A tryptophan at the end of a strand marks this site on the target, a MaoC domain protein dehydratase from Sulfobacillus. All structures and binding effects described here are computed, not measured.

Target sequence: MTNLADTVGRRSTPYPTEIERGAIRRFAEAVGETDPIFFDVEAARQQGYRDVVAPPTFGISLPRHPIPGLQMVAGLIHGEQSFEWGQPICAGDVITVTDWVESVRQRSGKFGTMTLVTLASEGVNQAGERVFRSESVIIWPEGVA

Starting minibinder, 63 residues: MFFKLKEIKKDPFLIEMLRAMNKAFKELQKALKSKGLKEIEVRLRIKNKDTDEILDATVKLKK

Folding the sequences together gives this model.
Amino acid sequence: MTNLADTVGRRSTPYPTEIERGAIRRFAEAVGETDPIFFDVEAARQQGYRDVVAPPTFGISLPRHPIPGLQMVAGLIHGEQSFEWGQPICAGDVITVTDWVESVRQRSGKFGTMTLVTLASEGVNQAGERVFRSESVIIWPEGVA
Amino acid sequence: MFFKLKEIKKDPFLIEMLRAMNKAFKELQKALKSKGLKEIEVRLRIKNKDTDEILDATVKLKK
């Protein structure tokens, strides 16, 4: 019996974060974005945003609570990543992140049984609108789980 | 998957993944508008040549 299968459906406690301009700037710089809308309030407002806007992948860097009973250990493989974007994230927003175990499945191969865990993440803003939903497929090689 | 900014900065593979996804978003947003689509999806396969690690990334955008 694998403990991983017992985690399906478990959800983290929601984690709210007030988004600061500096957090957006530092992320944008790290990933090489140069468009003024990520850095300059006036440029962002000219494009219709309330304040500087975050790059699309920003939500991956937001803090979140752990999923109860799920341990991330050494040796795991990040096999797949998906992102679905919703409303933009702007400075001054409060974004609440919740993670959960969407599914656990096993796959047999040449080098043994691998366990594939699909972790889902969702960000919702202060108006109840989705700003992102993402999934990560993480692979536990045989003997790790 | 959660990646602290300091971890992102140390990982060129993760940086390139995020750059590729951001670029795809810009192109998908343009395509949604110009083609009148309700949703669009792109799949990316990104390989780390130093470690042979492969990541399949999917970018989705809905109106």

## Mutant 1

For this binder, swapping methionine 1 to isoleucine is predicted to be binding-neutral. Both residues touch target Ile138 and make a backbone hydrogen bond to Ser136, while packing shifts from target Met72 to Ser136. The starting design remains the current lead.

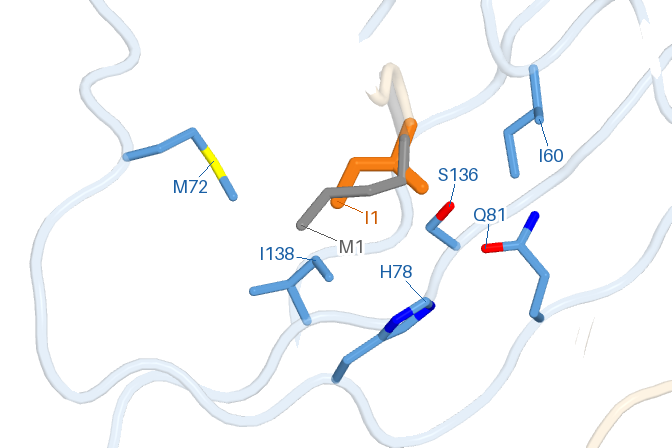
Methionine 1 (gray) to isoleucine (orange), with target residues in blue, including Met72, Ser136 and Ile138. Only one of the repeated predictions is pictured each time, with dashes for its possible hydrogen bonds; the discussion ignores those that don't recur across predictions.

## Mutant 2

As a result of swapping leucine 18 to tyrosine, much predicted affinity is lost. This second-helix leucine nestles among target Phe27, Val31, Thr57 and Ile60. The mutant cannot be placed reliably, perhaps because the ring is too bulky for that pocket.

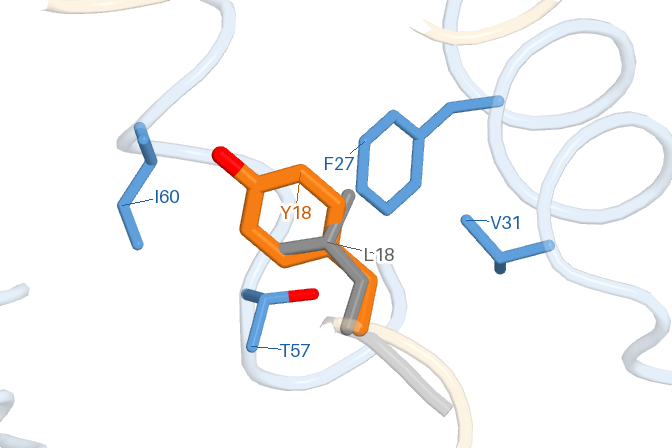
Leucine 18 to tyrosine, with target Phe27, Val31, Thr57 and Ile60.

## Mutant 3

Swapping leucine 18 to arginine seems to diminish modelled affinity sharply. Again no dependable complex emerges, plausibly because the largely nonpolar pocket cannot accommodate a long, charged side chain. Leucine stays.

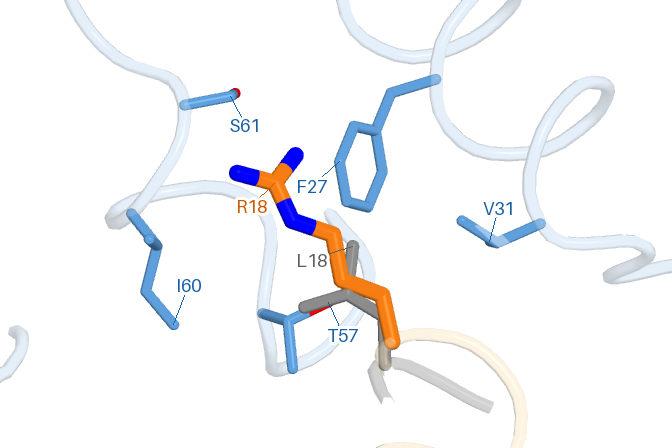
Leucine 18 to arginine, with target Phe27, Val31 and Ile60.

## Mutant 4

For threonine 58 to isoleucine, the model indicates improved binding. This second-strand position keeps its backbone hydrogen bonds to target Gln81 and Phe83, and now rests against Glu80 as well as Ser82. Binder Arg43 gains a salt bridge to target Glu80. Isoleucine probably preserves threonine's strand-favoring branching while adding packing surface. This becomes the current lead.

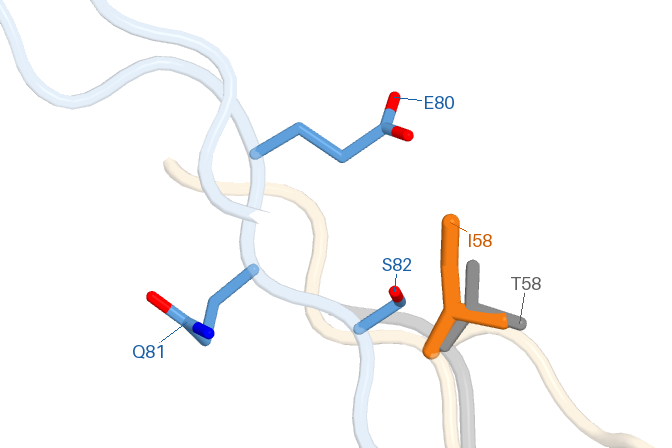
Threonine 58 to isoleucine, with target Glu80, Gln81 and Ser82.

## Mutant 5

Methionine 1 to glutamine, leucine 55 to glutamine, lysine 60 to histidine and leucine 61 to tryptophan are together a large step backward in predicted binding. Binder residue 1 leaves target Met72, Ser136 and Ile138 for Leu119, and binder residue 61 loses target Trp85. A new hydrogen bond from binder Gln55 to target His78 apparently cannot compensate. The set is dropped.

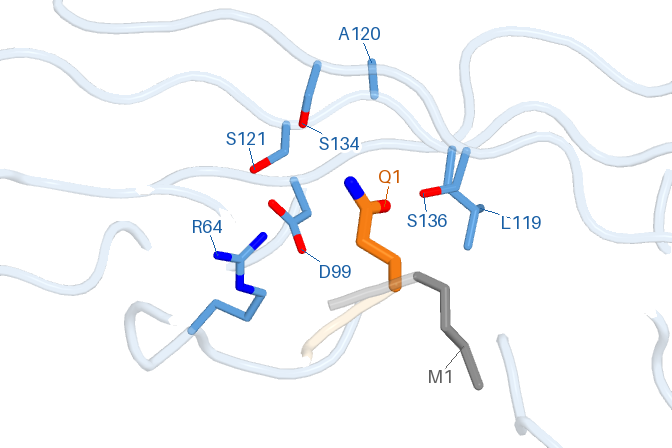
Methionine 1 to glutamine, with target Leu119 and Ser136.

## Mutant 6

For this binder, combining methionine 1 to isoleucine, phenylalanine 2 to histidine, phenylalanine 3 to tyrosine and phenylalanine 25 to tyrosine is predicted to help binding. In the binder's opening loop, His2 gains hydrogen bonds to the backbone of target Ser61 and Leu62, and binder Tyr3 adds one to target His78. Binder Tyr25 retains target Pro56 and Trp85 but loses Phe83. Rings that both pack and hydrogen-bond may explain the gain, though no single swap can be credited. All four enter the current lead.

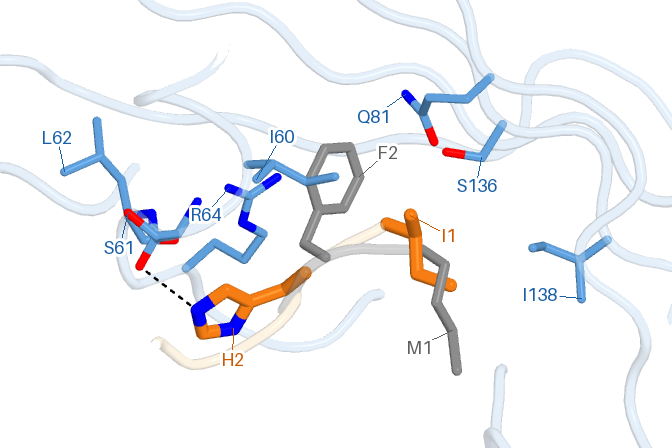
Phenylalanine 2 to histidine and methionine 1 to isoleucine, with target Ser61, Leu62 and Ser136.

## Mutant 7

With lysine 9 to arginine, isoleucine 15 to serine, leucine 18 to isoleucine and valine 59 to alanine, much computed affinity is lost. The first three sit on the helices facing target Ala30 and Val31. Position 18 is a suspect, given its earlier sensitivity, but no trustworthy arrangement emerges to reveal the cause. None is kept.

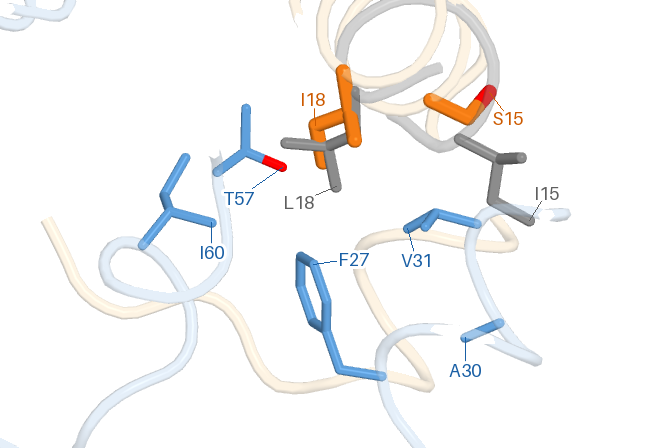
Leucine 18 to isoleucine and isoleucine 15 to serine, with target Phe27, Ala30 and Val31.

## Mutant 8

Pairing tyrosine 25 to isoleucine with isoleucine 58 to threonine seems to diminish predicted affinity greatly. Binder Ile25 still meets target Pro56 and Trp85, but binder Thr58 keeps only backbone bonds, and the opening loop loses contacts. Undoing mutant 4 probably contributes. The current lead stands.

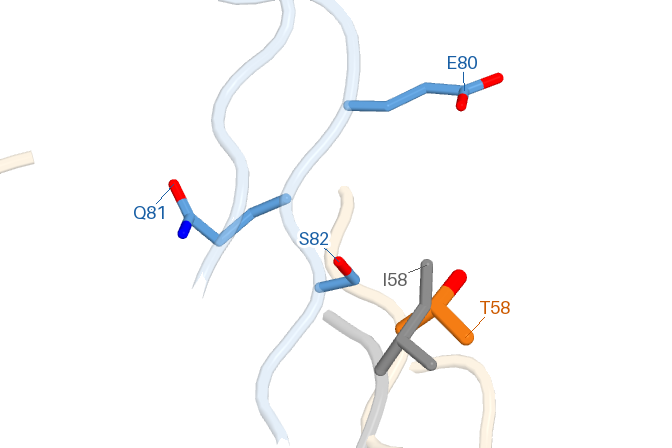
Isoleucine 58 to threonine, with target Glu80 and Ser82.

## Mutant 9

For tyrosine 3 to asparagine, methionine 21 to alanine, arginine 43 to lysine and aspartate 56 to glycine, the model indicates severely impaired binding. The first swap forfeits target Ile60 and His78, the second Gln81 and Ser82, and the third the Glu80 salt bridge. Glycine removes a like charge near target Glu80 but may loosen the binder's strand. All are discarded.

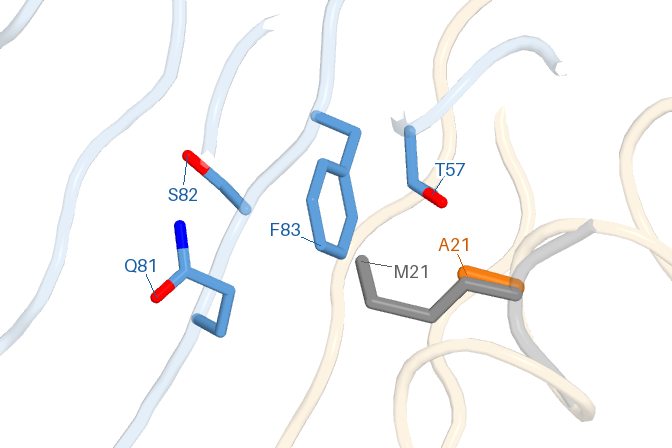
Methionine 21 to alanine, with target Gln81, Ser82 and Phe83.

## Mutant 10

In predicted binding, methionine 17 to asparagine with lysine 26 to asparagine falls far behind the current lead. The binder's second helix loses its packing against target Gln81 and its salt bridge to Glu33. Asparagine is probably too short for either role, and it carries no charge.

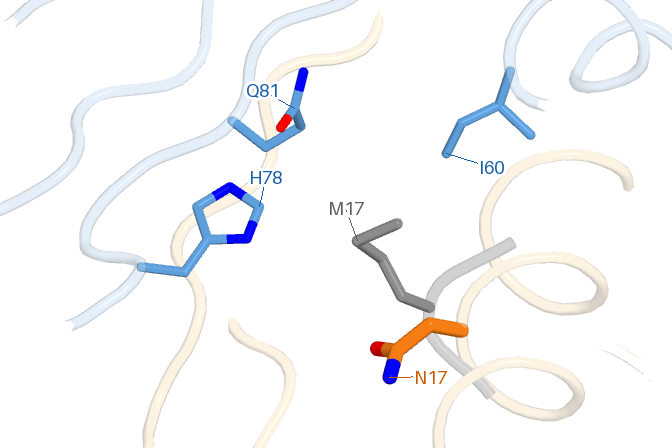
Methionine 17 to asparagine, with target Ile60, His78 and Gln81.

## Mutant 11

For this binder, methionine 21 to leucine is expected to hinder binding. The side chain keeps target Phe83 but trades Gln81 and Ser82 for Thr57, and the opening loop's contacts shift. Flexible, unbranched methionine may fit better here, and it is retained.

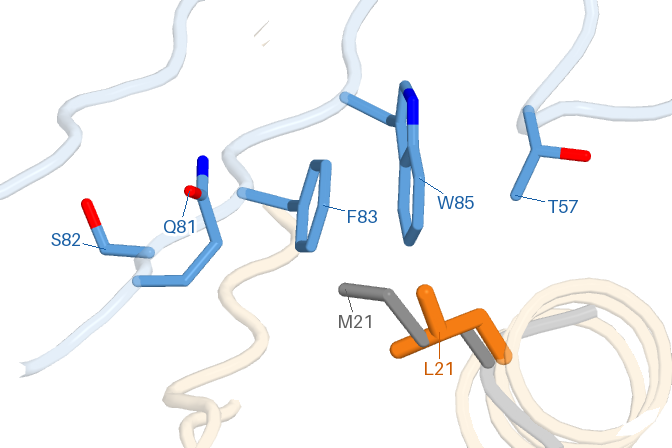
Methionine 21 to leucine, with target Thr57, Gln81 and Phe83.

## Mutant 12

As a result of methionine 17 to tyrosine and methionine 21 to alanine, modelled affinity drops steeply. Binder Tyr17 reaches target Phe83, which the alanine only grazes. The salt bridge to target Glu33 and a backbone bond to Gly79 disappear, suggesting that the redistributed bulk unsettles the interface. Neither swap is kept.

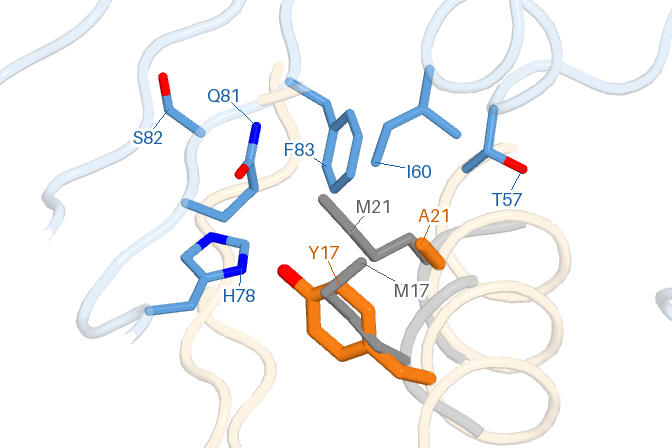
Methionine 21 to alanine and methionine 17 to tyrosine, with target Gln81 and Phe83.

## Mutant 13

Glutamate 53 to leucine with leucine 55 to tyrosine seems to diminish computed affinity. Binder Leu53 gains target Ile77 and binder Tyr55 keeps target His78, but the binder's Met17 and Met21 withdraw from target Gln81. These contacts do not clearly explain the decline. The current lead is unchanged.

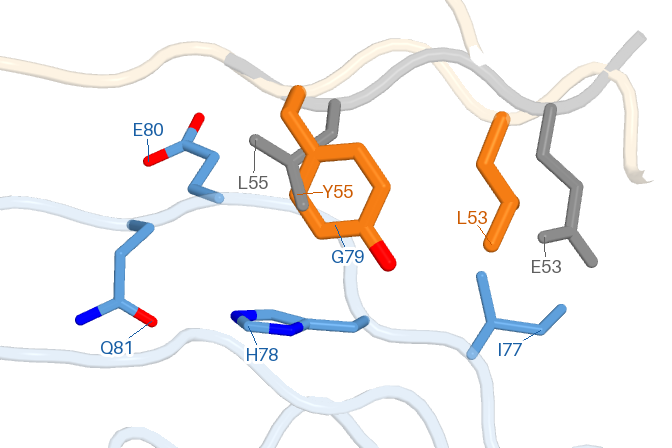
Leucine 55 to tyrosine and glutamate 53 to leucine, with target Ile77 and His78.

## Mutant 14

For isoleucine 15 to tyrosine, arginine 19 to tyrosine, leucine 55 to phenylalanine and isoleucine 58 to glutamine, the prediction is greatly impaired binding. Removing the arginine costs hydrogen bonds to the backbone of target Val31 and Gly32, and binder Gln58 lacks the contact with target Glu80. Extra packing by binder Tyr15 and Phe55 apparently cannot offset this, and the set is dropped.

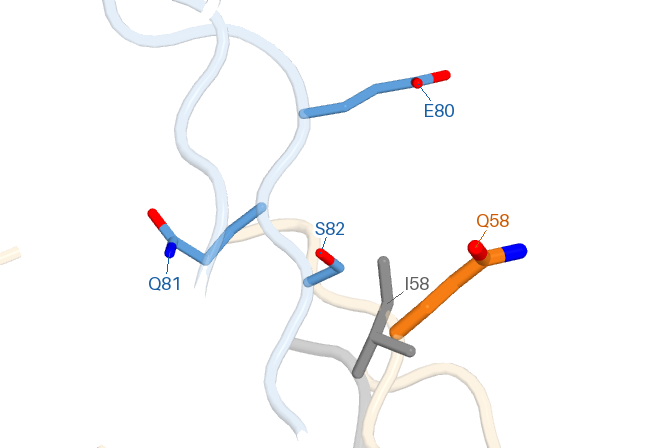
Isoleucine 58 to glutamine, with target Glu80 and Ser82.

## Mutant 15

In terms of predicted binding, lysine 26 to isoleucine with isoleucine 58 to tryptophan is a large step backward from the current lead. The first swap removes the charge pairing with target Glu33, and the tryptophan, despite its size, misses target Glu80. Either loss could be responsible.

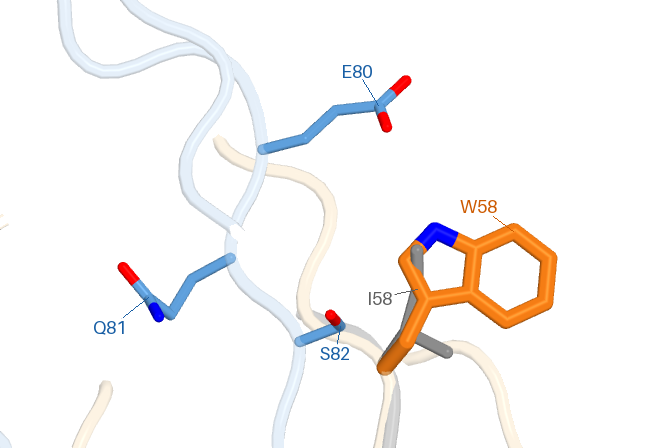
Isoleucine 58 to tryptophan, with target Glu80 and Ser82.

## Mutant 16

For this binder, alanine 57 to leucine with valine 59 to alanine is predicted to help binding. Their own contacts do not explain why: the first position still only brushes target Gln81, and the second still meets Trp85. Nearby, binder Leu55 gains target Gly79 and Glu80, and binder Asp56 now packs against that glutamate, although binder Ile1 and Met21 shed contacts. The strand may sit more snugly. Both swaps are kept.

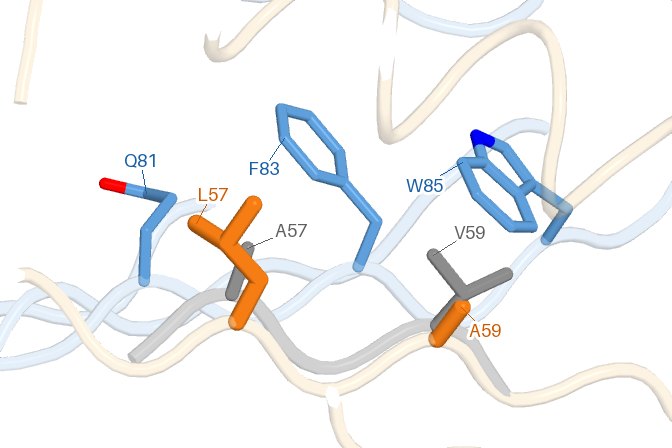
Valine 59 to alanine and alanine 57 to leucine, with target Gln81, Phe83 and Trp85.

## What the predictions favor

The best design combines mutants 4, 6 and 16. It is predicted to bind far better than the start, with a confidently modelled interface.

Final sequence: IHYKLKEIKKDPFLIEMLRAMNKAYKELQKALKSKGLKEIEVRLRIKNKDTDEILDLIAKLKK

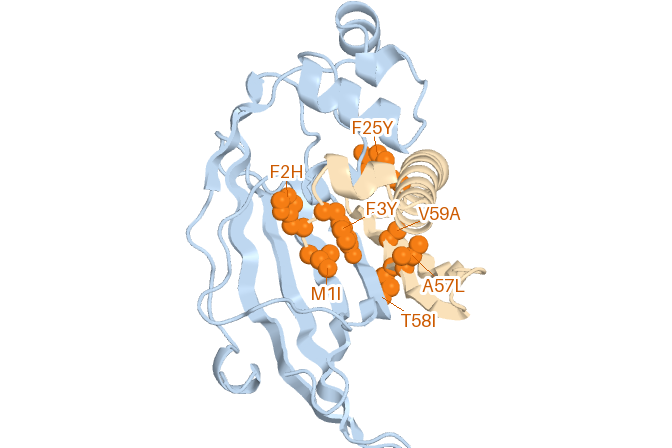
The final complex, with the target pale blue, the binder pale orange and side chains that differ from the start as orange spheres.

The predictions favor a binder strand whose positions 56, 58 and 60 pair with the target backbone from Gly79 to Trp85, with isoleucine at 58 and binder Arg43 opposite target Glu80. On the binder's second helix, they favor leucine at 18 for the pocket by target Phe27, methionine at 21 for target Phe83, and probably methionine at 17. That helix also appears to need polar partners: binder Arg19 for the backbone of target Val31, and binder Lys26 and the untested Asn22 for target Glu33. Polar rings at binder positions 2, 3 and 25 are favored as a group.

The predictions argue most directly against tyrosine or arginine at binder position 18 and leucine at 21. Combined swaps also caution against shortening binder residues 3, 17 or 21, removing the charge at 26, or placing glutamine or tryptophan at 58.